# Antibody mutations at a PucR helix-turn-helix domain

This site poses a mixed chemical problem: its helices and adjoining loop place aromatic and aliphatic side chains among charged and polar ones, so a binder must cover greasy surface without stranding hydrogen-bonding groups. The target is a PucR C-terminal helix-turn-helix domain-containing protein from Bacillales, and the binder is an antibody Fv. All structures and binding outcomes here are predicted, not measured.

Target: MELEAFFTQSLGKVYEHDQLHGTSYIVTLEHNHLNISETAKTLFIHRNTLIYRIEKINEILNTDLKIAEELLKIQLALKIARLL

Starting design: VH: EVQLVESGGGLVQPGGSLRLSCEASEITSRIDGFNWVRQAPGKGLEWVSIITLLGRLIYADSVKGRFTISRDNSKNTMYLQMNSLRAEDTAVYYCARGDVVTGGKFWGQGTLVTVSS VL: QSVLTQPPSVSAAPGQKVTISCSGSSSNSGDQEFSWYQQLPGTAPKLLIYDNNLRPSGIPDRFSGSKSGTSATLGITGLQTGDEADYYCGTNDPETPGGVFGGGTKLTVL

Here is the predicted structure of the unmutated complex.
């Protein structure tokens, strides 16, 4: 699997959503510390806003980022994006 | 760091066609969204079109059916094919790119399109 | 289809503070974010603020942004004559994919 194909299948829809709708869900994923309160503090947003964004991201990706394998896949895809 | 350069503008009669190009100064990320934004003389900014990283094409209602956005990643270039041009399409056309904003983080200096008899 | 309303002009003296408003329509109910652009006379637009309140590298901290509900505000402190420009807000339509700009605000530094 090429790096671009892995990125596209893993995160492409979230990047596209940000491009079409002006959201910053990729930034949310980049700062995900697995602790909701710490992540919200880092992003300077309310905890409930972060929870909403994560729920929307899970919906867009049809996944659950509380599952460690899914989160690792997303973290890897974020690093691959910097190479593209 | 990234510089965008538009070309292909000029004077054209109503009903005519032009193809604009936007070339980046270095190999750009293949994941960026690419926008065209125009500005009629003395007027504000008007969003025209985007091509997303997944290749989805979206157009403003004012140009839908007449304009076609495309890209050639091997040439690091985006295009806007403009057909059936009208006087109201007269504007400076900017390309802009970035993944988080309506216009973009990087903007070209623009190319002027004048549609006049 | 969203409409972004900005005042057509604002003015203030050098060294003062000014704010520029950007009001969204009632159809704006998502979590889309606002951007702000400076256009100096005869030049291309330049990104000042993205994601409501973030500055790209190279933008001084006397430029600030905020969002409240469907509205955004650009703040400029320590005004300089070089800040005289047109300022545009931008966002994306929450229902119809695609961008929208405000009508622009001319800042005059008196």
């Amino acid at each position: 699997m090429e790096l671009e194909a892995f990125f596209t299948q893993s995160l492409g829809k979230v990047y596209e959503h940000d491009q079409l709708h002006g959201t910053s869900y990729i930034v949310t994923l980049e700062h995900n510390h697995l602790n909701i309160s710490e992540t919200a503090k880092t992003l300077f947003i309310h905890r409930n806003t972060l929870i909403y964004r994560i729920e929307k991201i899970n919906e867009i990706l049809n996944t659950d980022l509380k599952i460690a394998e899914e989160l690792l896949k997303i973290q890897l895809a974020l690093k691959i994006a910097r190479l593209l | 760091e990234v510089q965008l350069v538009e070309s292909g503008g000029g004077l054209v009669q109503p009903g005519g066609s032009l193809r604009l190009s936007c070339e980046a100064s270095e190999i750009t990320s293949r994941i960026d969204g690419f926008n065209w934004v125009r500005q009629a003389p003395g007027k504000g900014l008007e969003w025209v079109s985007i091509i997303t990283l997944l290749g989805r094409l979206i157009y403003a209602d004012s140009v839908k059916g007449r304009f076609t956005i495309s890209r050639d990643n091997s040439k690091n270039t985006m295009y806007l094919q403009m057909n059936s041009l009208r006087a109201e399409d007269t504007a400076v056309y900017y390309c802009a790119r970035g993944d988080v904003v309506t216009g973009g983080k990087f903007w070209g200096q623009g190319t002027l399109v004048t549609v006049s008899s | 289809q969203s409409v972004l309303t900005q005042p057509p002009s604002v003015s203030a003296a050098p060294g003062q503070k000014v704010t520029i408003s950007c009001s969204g329509s009632s159809s704006n109910s998502g979590d889309q974010e606002f951007s702000w652009y400076q256009q100096l006379p005869g030049t291309a637009p330049k990104l000042l603020i993205y994601d409501n309140n973030l500055r790209p590298s190279g933008i001084p901290d006397r430029f600030s942004g905020s969002k409240s509900g469907t509205s955004a505000t650009l703040g400029i402190t320590g005004l300089q004559t070089g800040d005289e420009a047109d300022y545009y807000c931008g966002t994306n339509d929450p229902e119809t994919p695609g961008g929208v700009f405000g009508g622009g605000t001319k800042l005059t530094v008196l």

Numbering is sequential along each chain. Binder residues are marked VH or VL, and unmarked residues belong to the target. Each mutant is built on and compared with the current lead, initially the starting design.

## VH G to Q at position 103

VH G103, in CDR-H3, has no steady target contact. Glutamine leaves predicted binding essentially unchanged and is not adopted. It rests against Q19 and hydrogen-bonds to its backbone, apparently for no net gain.

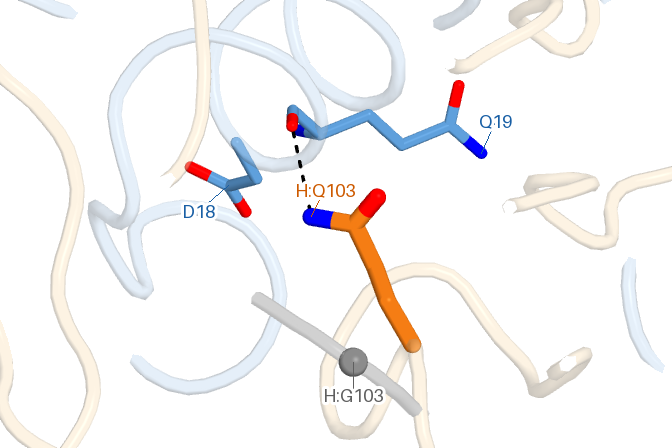
VH G to Q at position 103 near D18 and Q19, with the old side chain gray, the new one orange and target residues blue. These views use one predicted model apiece and draw its polar contacts as dashes; the text counts only contacts that most of the models share.

## VH I to D at position 31

VH I31, in CDR-H1, packs against F7, Y15 and L84, and its backbone hydrogen-bonds to Q19. Aspartate is predicted to weaken binding greatly. The mutant cannot be placed reliably, probably because a carboxylate is costly to bury among these largely hydrophobic side chains.

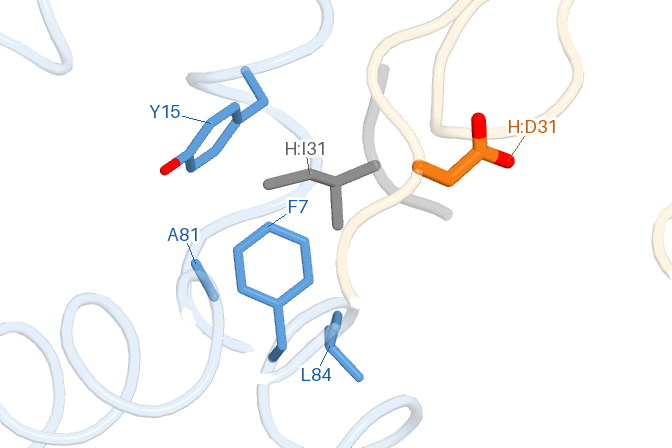
VH I to D at position 31, overlaid on the earlier pose with F7, Y15, A81 and L84.

## VH I to D at position 31 and VL P to L at position 94

The same aspartate now accompanies a mutation of VL P94, a CDR-L3 residue that grazes H21. This mutant is far less likely to bind, by the model. Its pose is again uncertain. The aspartate suffices to explain the loss, and leucine offers no evident rescue.

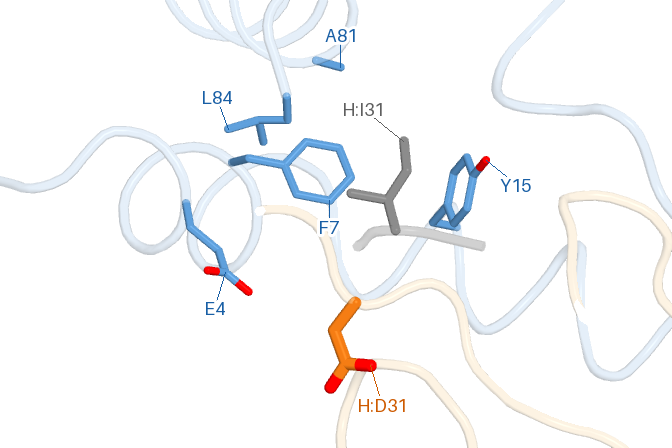
VH I to D at position 31 with E4, F7, Y15, A81 and L84.

## VH R to F at position 56

VH R56, in CDR-H2, lies against E16 and L20. Phenylalanine is predicted to weaken binding sharply. No dependable pose emerges. A flexible, positive side chain plausibly suits acidic E16 better than a rigid ring does.

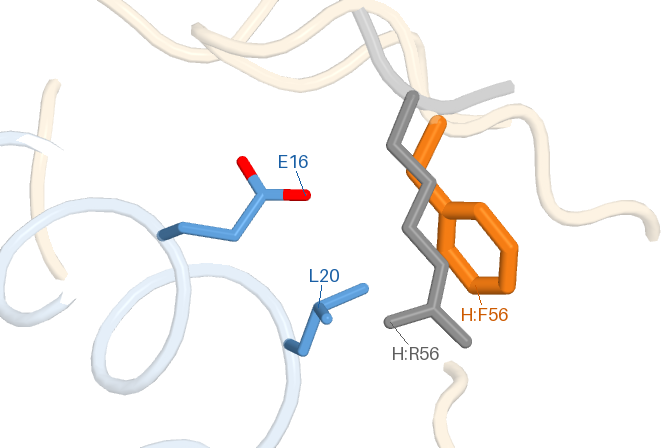
VH R to F at position 56 beside E16 and L20.

## VH L to I at position 54

VH L54 covers G12, K13 and E16 on the target helix. With its isomer, the design is much less likely to bind, by the model. The pose becomes unreliable despite similar hydrophobicity, suggesting that branching nearer the backbone spoils the fit or the loop's shape.

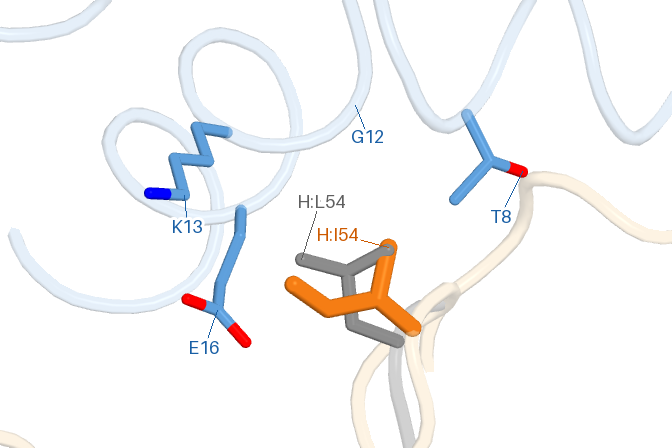
VH L to I at position 54 near T8, G12, K13 and E16.

## VH L to Y at position 53 and G to R at position 98

VH L53 packs against F7, Y15 and E16, with a backbone hydrogen bond to Q19, while VH G98 has no steady contact. The pair is predicted to weaken binding. The tyrosine hydrogen-bonds to T8 but leaves E16, and the arginine residue bonds with Y15 and the T23 backbone. The pose shifts, and VH I31 loses its Y15 packing and Q19 bond. Added bulk may displace the binder, though neither mutation is isolated here.

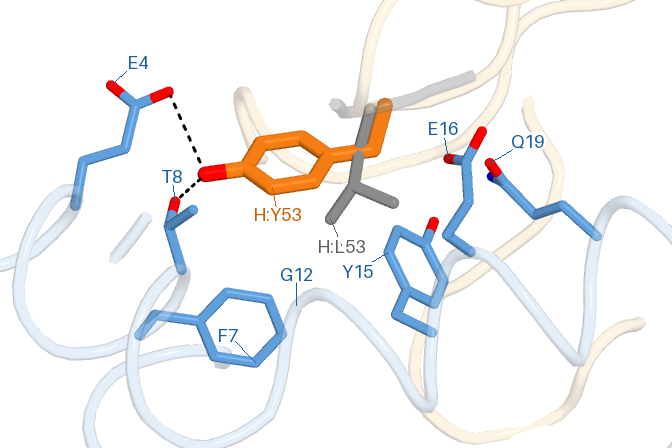
VH L to Y at position 53 with E4, F7, T8, G12, Y15, E16 and Q19.

## VH D to E at position 32 and L to F at position 53

VH D32 only brushes Q19, whereas VH L53 spans F7, Y15 and E16. By the model, this double mutant is less likely to bind. The glutamate remains peripheral, the phenylalanine trades E16 for G12, and VH L54 loses G12 and K13. The ring may crowd its neighbor, although the glutamate could also contribute.

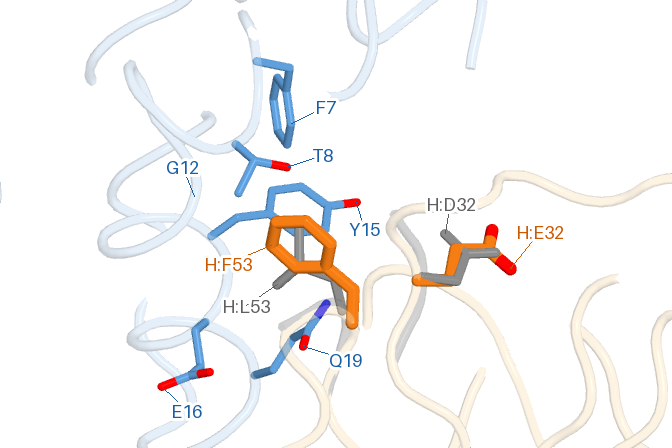
VH L to F at position 53 and D to E at position 32 near F7, T8, G12, Y15, E16 and Q19.

## VH L to N at position 54

Asparagine replaces the leucine covering G12, K13 and E16, and is predicted to weaken binding. It retains E16 and hydrogen-bonds to the G12 backbone but loses K13. That bond apparently cannot replace leucine's close nonpolar fit.

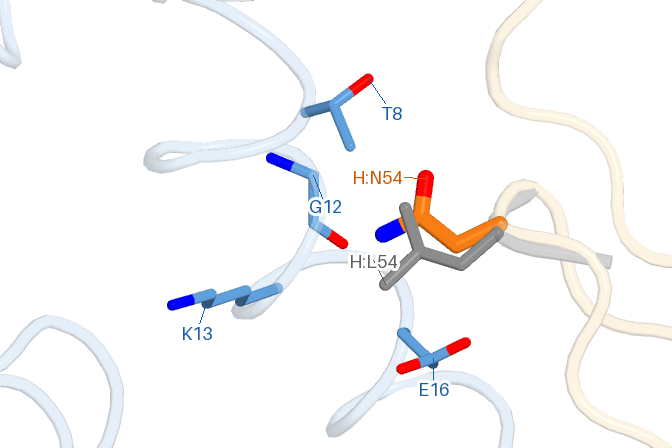
VH L to N at position 54 beside T8, G12, K13 and E16.

## VH L to Y at position 54 and VL G to Y at position 99

Tyrosines replace that same leucine and VL G99, which has no steady contact. The resulting design is less likely to bind, by the model. VH Y54 keeps leucine's partners and adds T8, while VL Y99 stays off the target. Elsewhere, VL D51 gains S24 and V27, but VL N92 and VL G98 lose L20, and VH R56 loses E16. Either ring could be disturbing its loop.

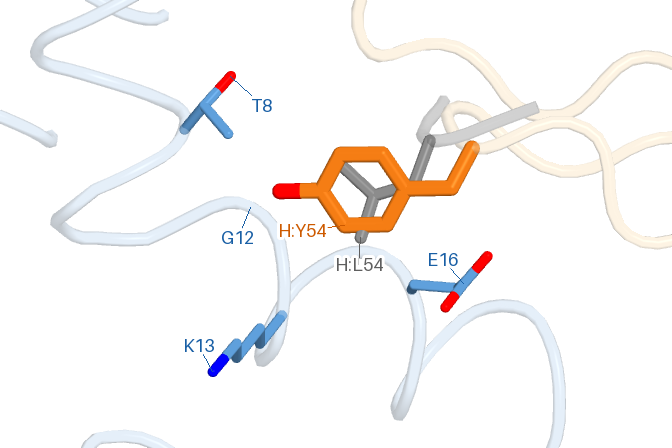
VH L to Y at position 54 with T8, G12, K13 and E16.

## VH R to I at position 30 and D to Y at position 32

VH R30 forms a salt bridge with E4, and VH D32 skims Q19. Together, these mutations are predicted to strengthen binding, and the mutant becomes the current lead. The isoleucine packs against E4 and L84, VH S29 gains a hydrogen bond to the L84 backbone, and the tyrosine still only skims Q19. Extended hydrophobic packing may outweigh the salt bridge, but the credit belongs to the pair.

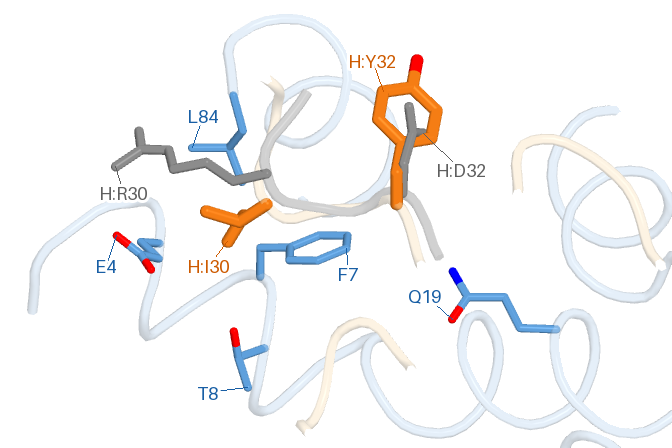
VH R to I at position 30 and D to Y at position 32 near E4, F7, T8, Q19 and L84.

## VL D to L at position 93

VL D93 has only a glancing contact with H21. Leucine is predicted to weaken binding severely. It makes no steady contact, the pose shifts, and VL D31 loses Y25, although salt bridges form with E16 and R53. The aspartate's own target contact does not explain so large a loss, and it may instead support CDR-L3's shape.

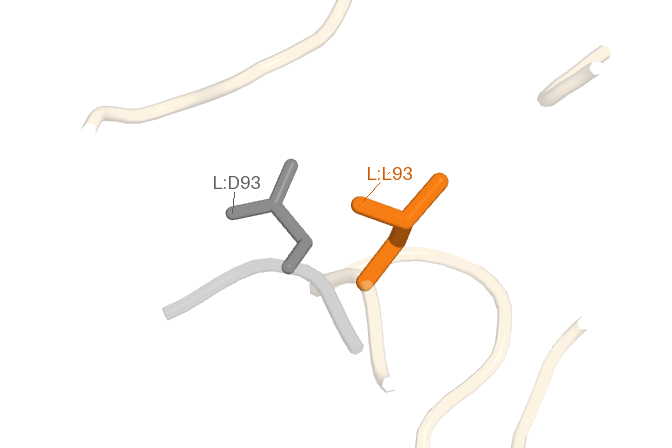
VL D to L at position 93, with no target residue close enough to draw.

## VL N to F at position 92

VL N92 touches L20, H21 and G22 and hydrogen-bonds to the L20 backbone. With phenylalanine, the design is more likely to bind, by the model, and becomes the current lead. The ring packs against L20 and H21, VH I50 moves onto L20, and VL D51 gains a backbone hydrogen bond with G22. Better nonpolar cover of L20 probably helps offset the loss of the asparagine's bond and that between VL D31 and Y25.

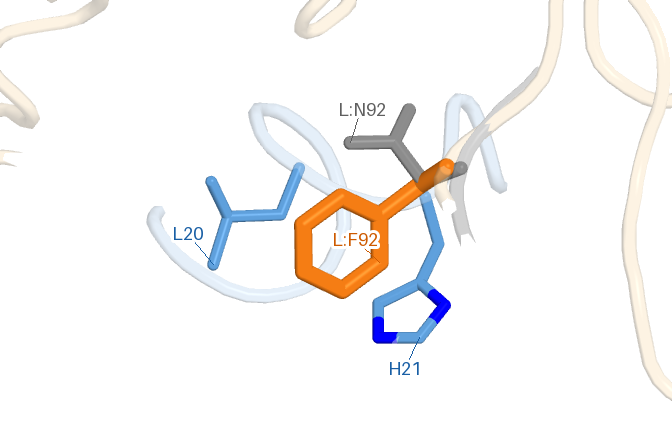
VL N to F at position 92 beside L20 and H21, with the old binder overlaid on the new pose.

## VH G to F at position 33 and G to E at position 98

Both glycines lie at the fringe of Q19 in the current lead. Replacing them is predicted to weaken binding drastically. No credible pose remains. Either position may lack room for a side chain or need glycine's backbone freedom.

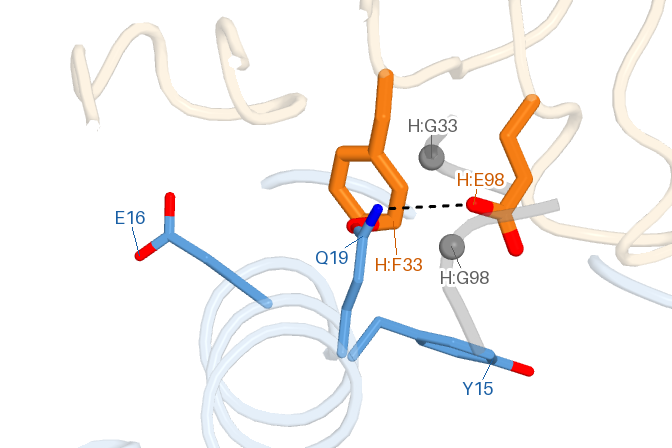
VH G to F at position 33 and G to E at position 98 near Y15, E16 and Q19.

## VH G to R at position 98

Arginine alone now replaces the glycine near Q19. The mutant is less likely to bind, by the model. It touches G22 and hydrogen-bonds to the D18 and T23 backbones, but VH S29 and VH I30 lose L84, and VH L53 loses its packing on Q19. Accommodating the long side chain seems to loosen the fit elsewhere.

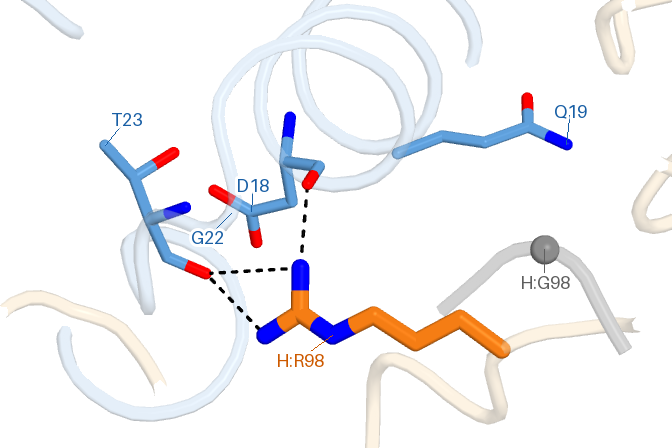
VH G to R at position 98 with D18, Q19, G22 and T23.

## VH Y to A at position 32

VH Y32 makes only marginal contact with Q19. Alanine is predicted to weaken binding. Its own contact is equally slight, but VH I31 loses L84, suggesting that the tyrosine helps position CDR-H1.

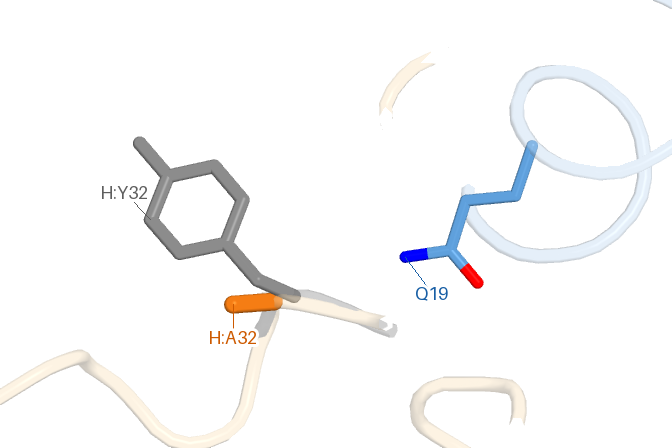
VH Y to A at position 32 beside Q19.

## What the predictions favor

The best design carries VH R to I at position 30, VH D to Y at position 32 and VL N to F at position 92. It is far more likely to bind than the starting design, by the model, and its interface is confidently predicted.

Final design: VH: EVQLVESGGGLVQPGGSLRLSCEASEITSIIYGFNWVRQAPGKGLEWVSIITLLGRLIYADSVKGRFTISRDNSKNTMYLQMNSLRAEDTAVYYCARGDVVTGGKFWGQGTLVTVSS VL: QSVLTQPPSVSAAPGQKVTISCSGSSSNSGDQEFSWYQQLPGTAPKLLIYDNNLRPSGIPDRFSGSKSGTSATLGITGLQTGDEADYYCGTFDPETPGGVFGGGTKLTVL

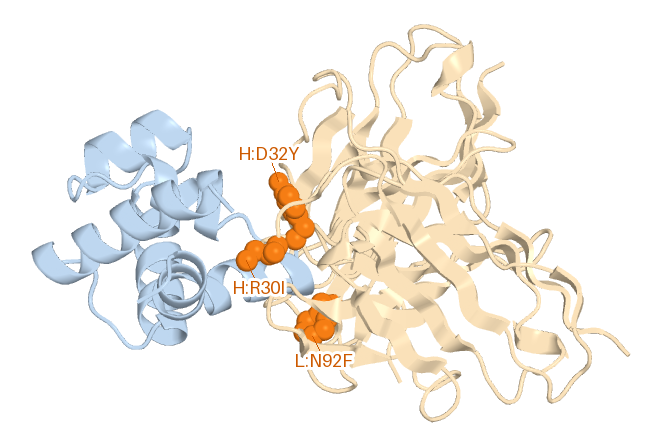
The final complex, with the target pale blue, the binder pale orange and side chains differing from the start as orange spheres.

The predictions favor aliphatic side chains against F7, Y15 and L84, supplied by VH I30, VH I31 and VH L53, with VH Y32 as likely support. Along the helix, they favor leucine specifically at VH position 54, with VH R56 against E16 and VH T52 hydrogen-bonded to it. L20 and H21 suit the aromatic VL F92. Binder backbone bonds to Q19, and bonds from VL D51 to G22 and S24, complete the main polar contacts.

The predictions argue against negative charge at VH position 31, a ring at VH position 56, side chains at VH position 98 and leucine in place of VL D93. Rings at VH positions 53 and 54 and at VH position 33 also fare poorly, though only tested in pairs. Overall, well-fitted nonpolar packing is favored over extra hydrogen bonds that disturb neighboring contacts.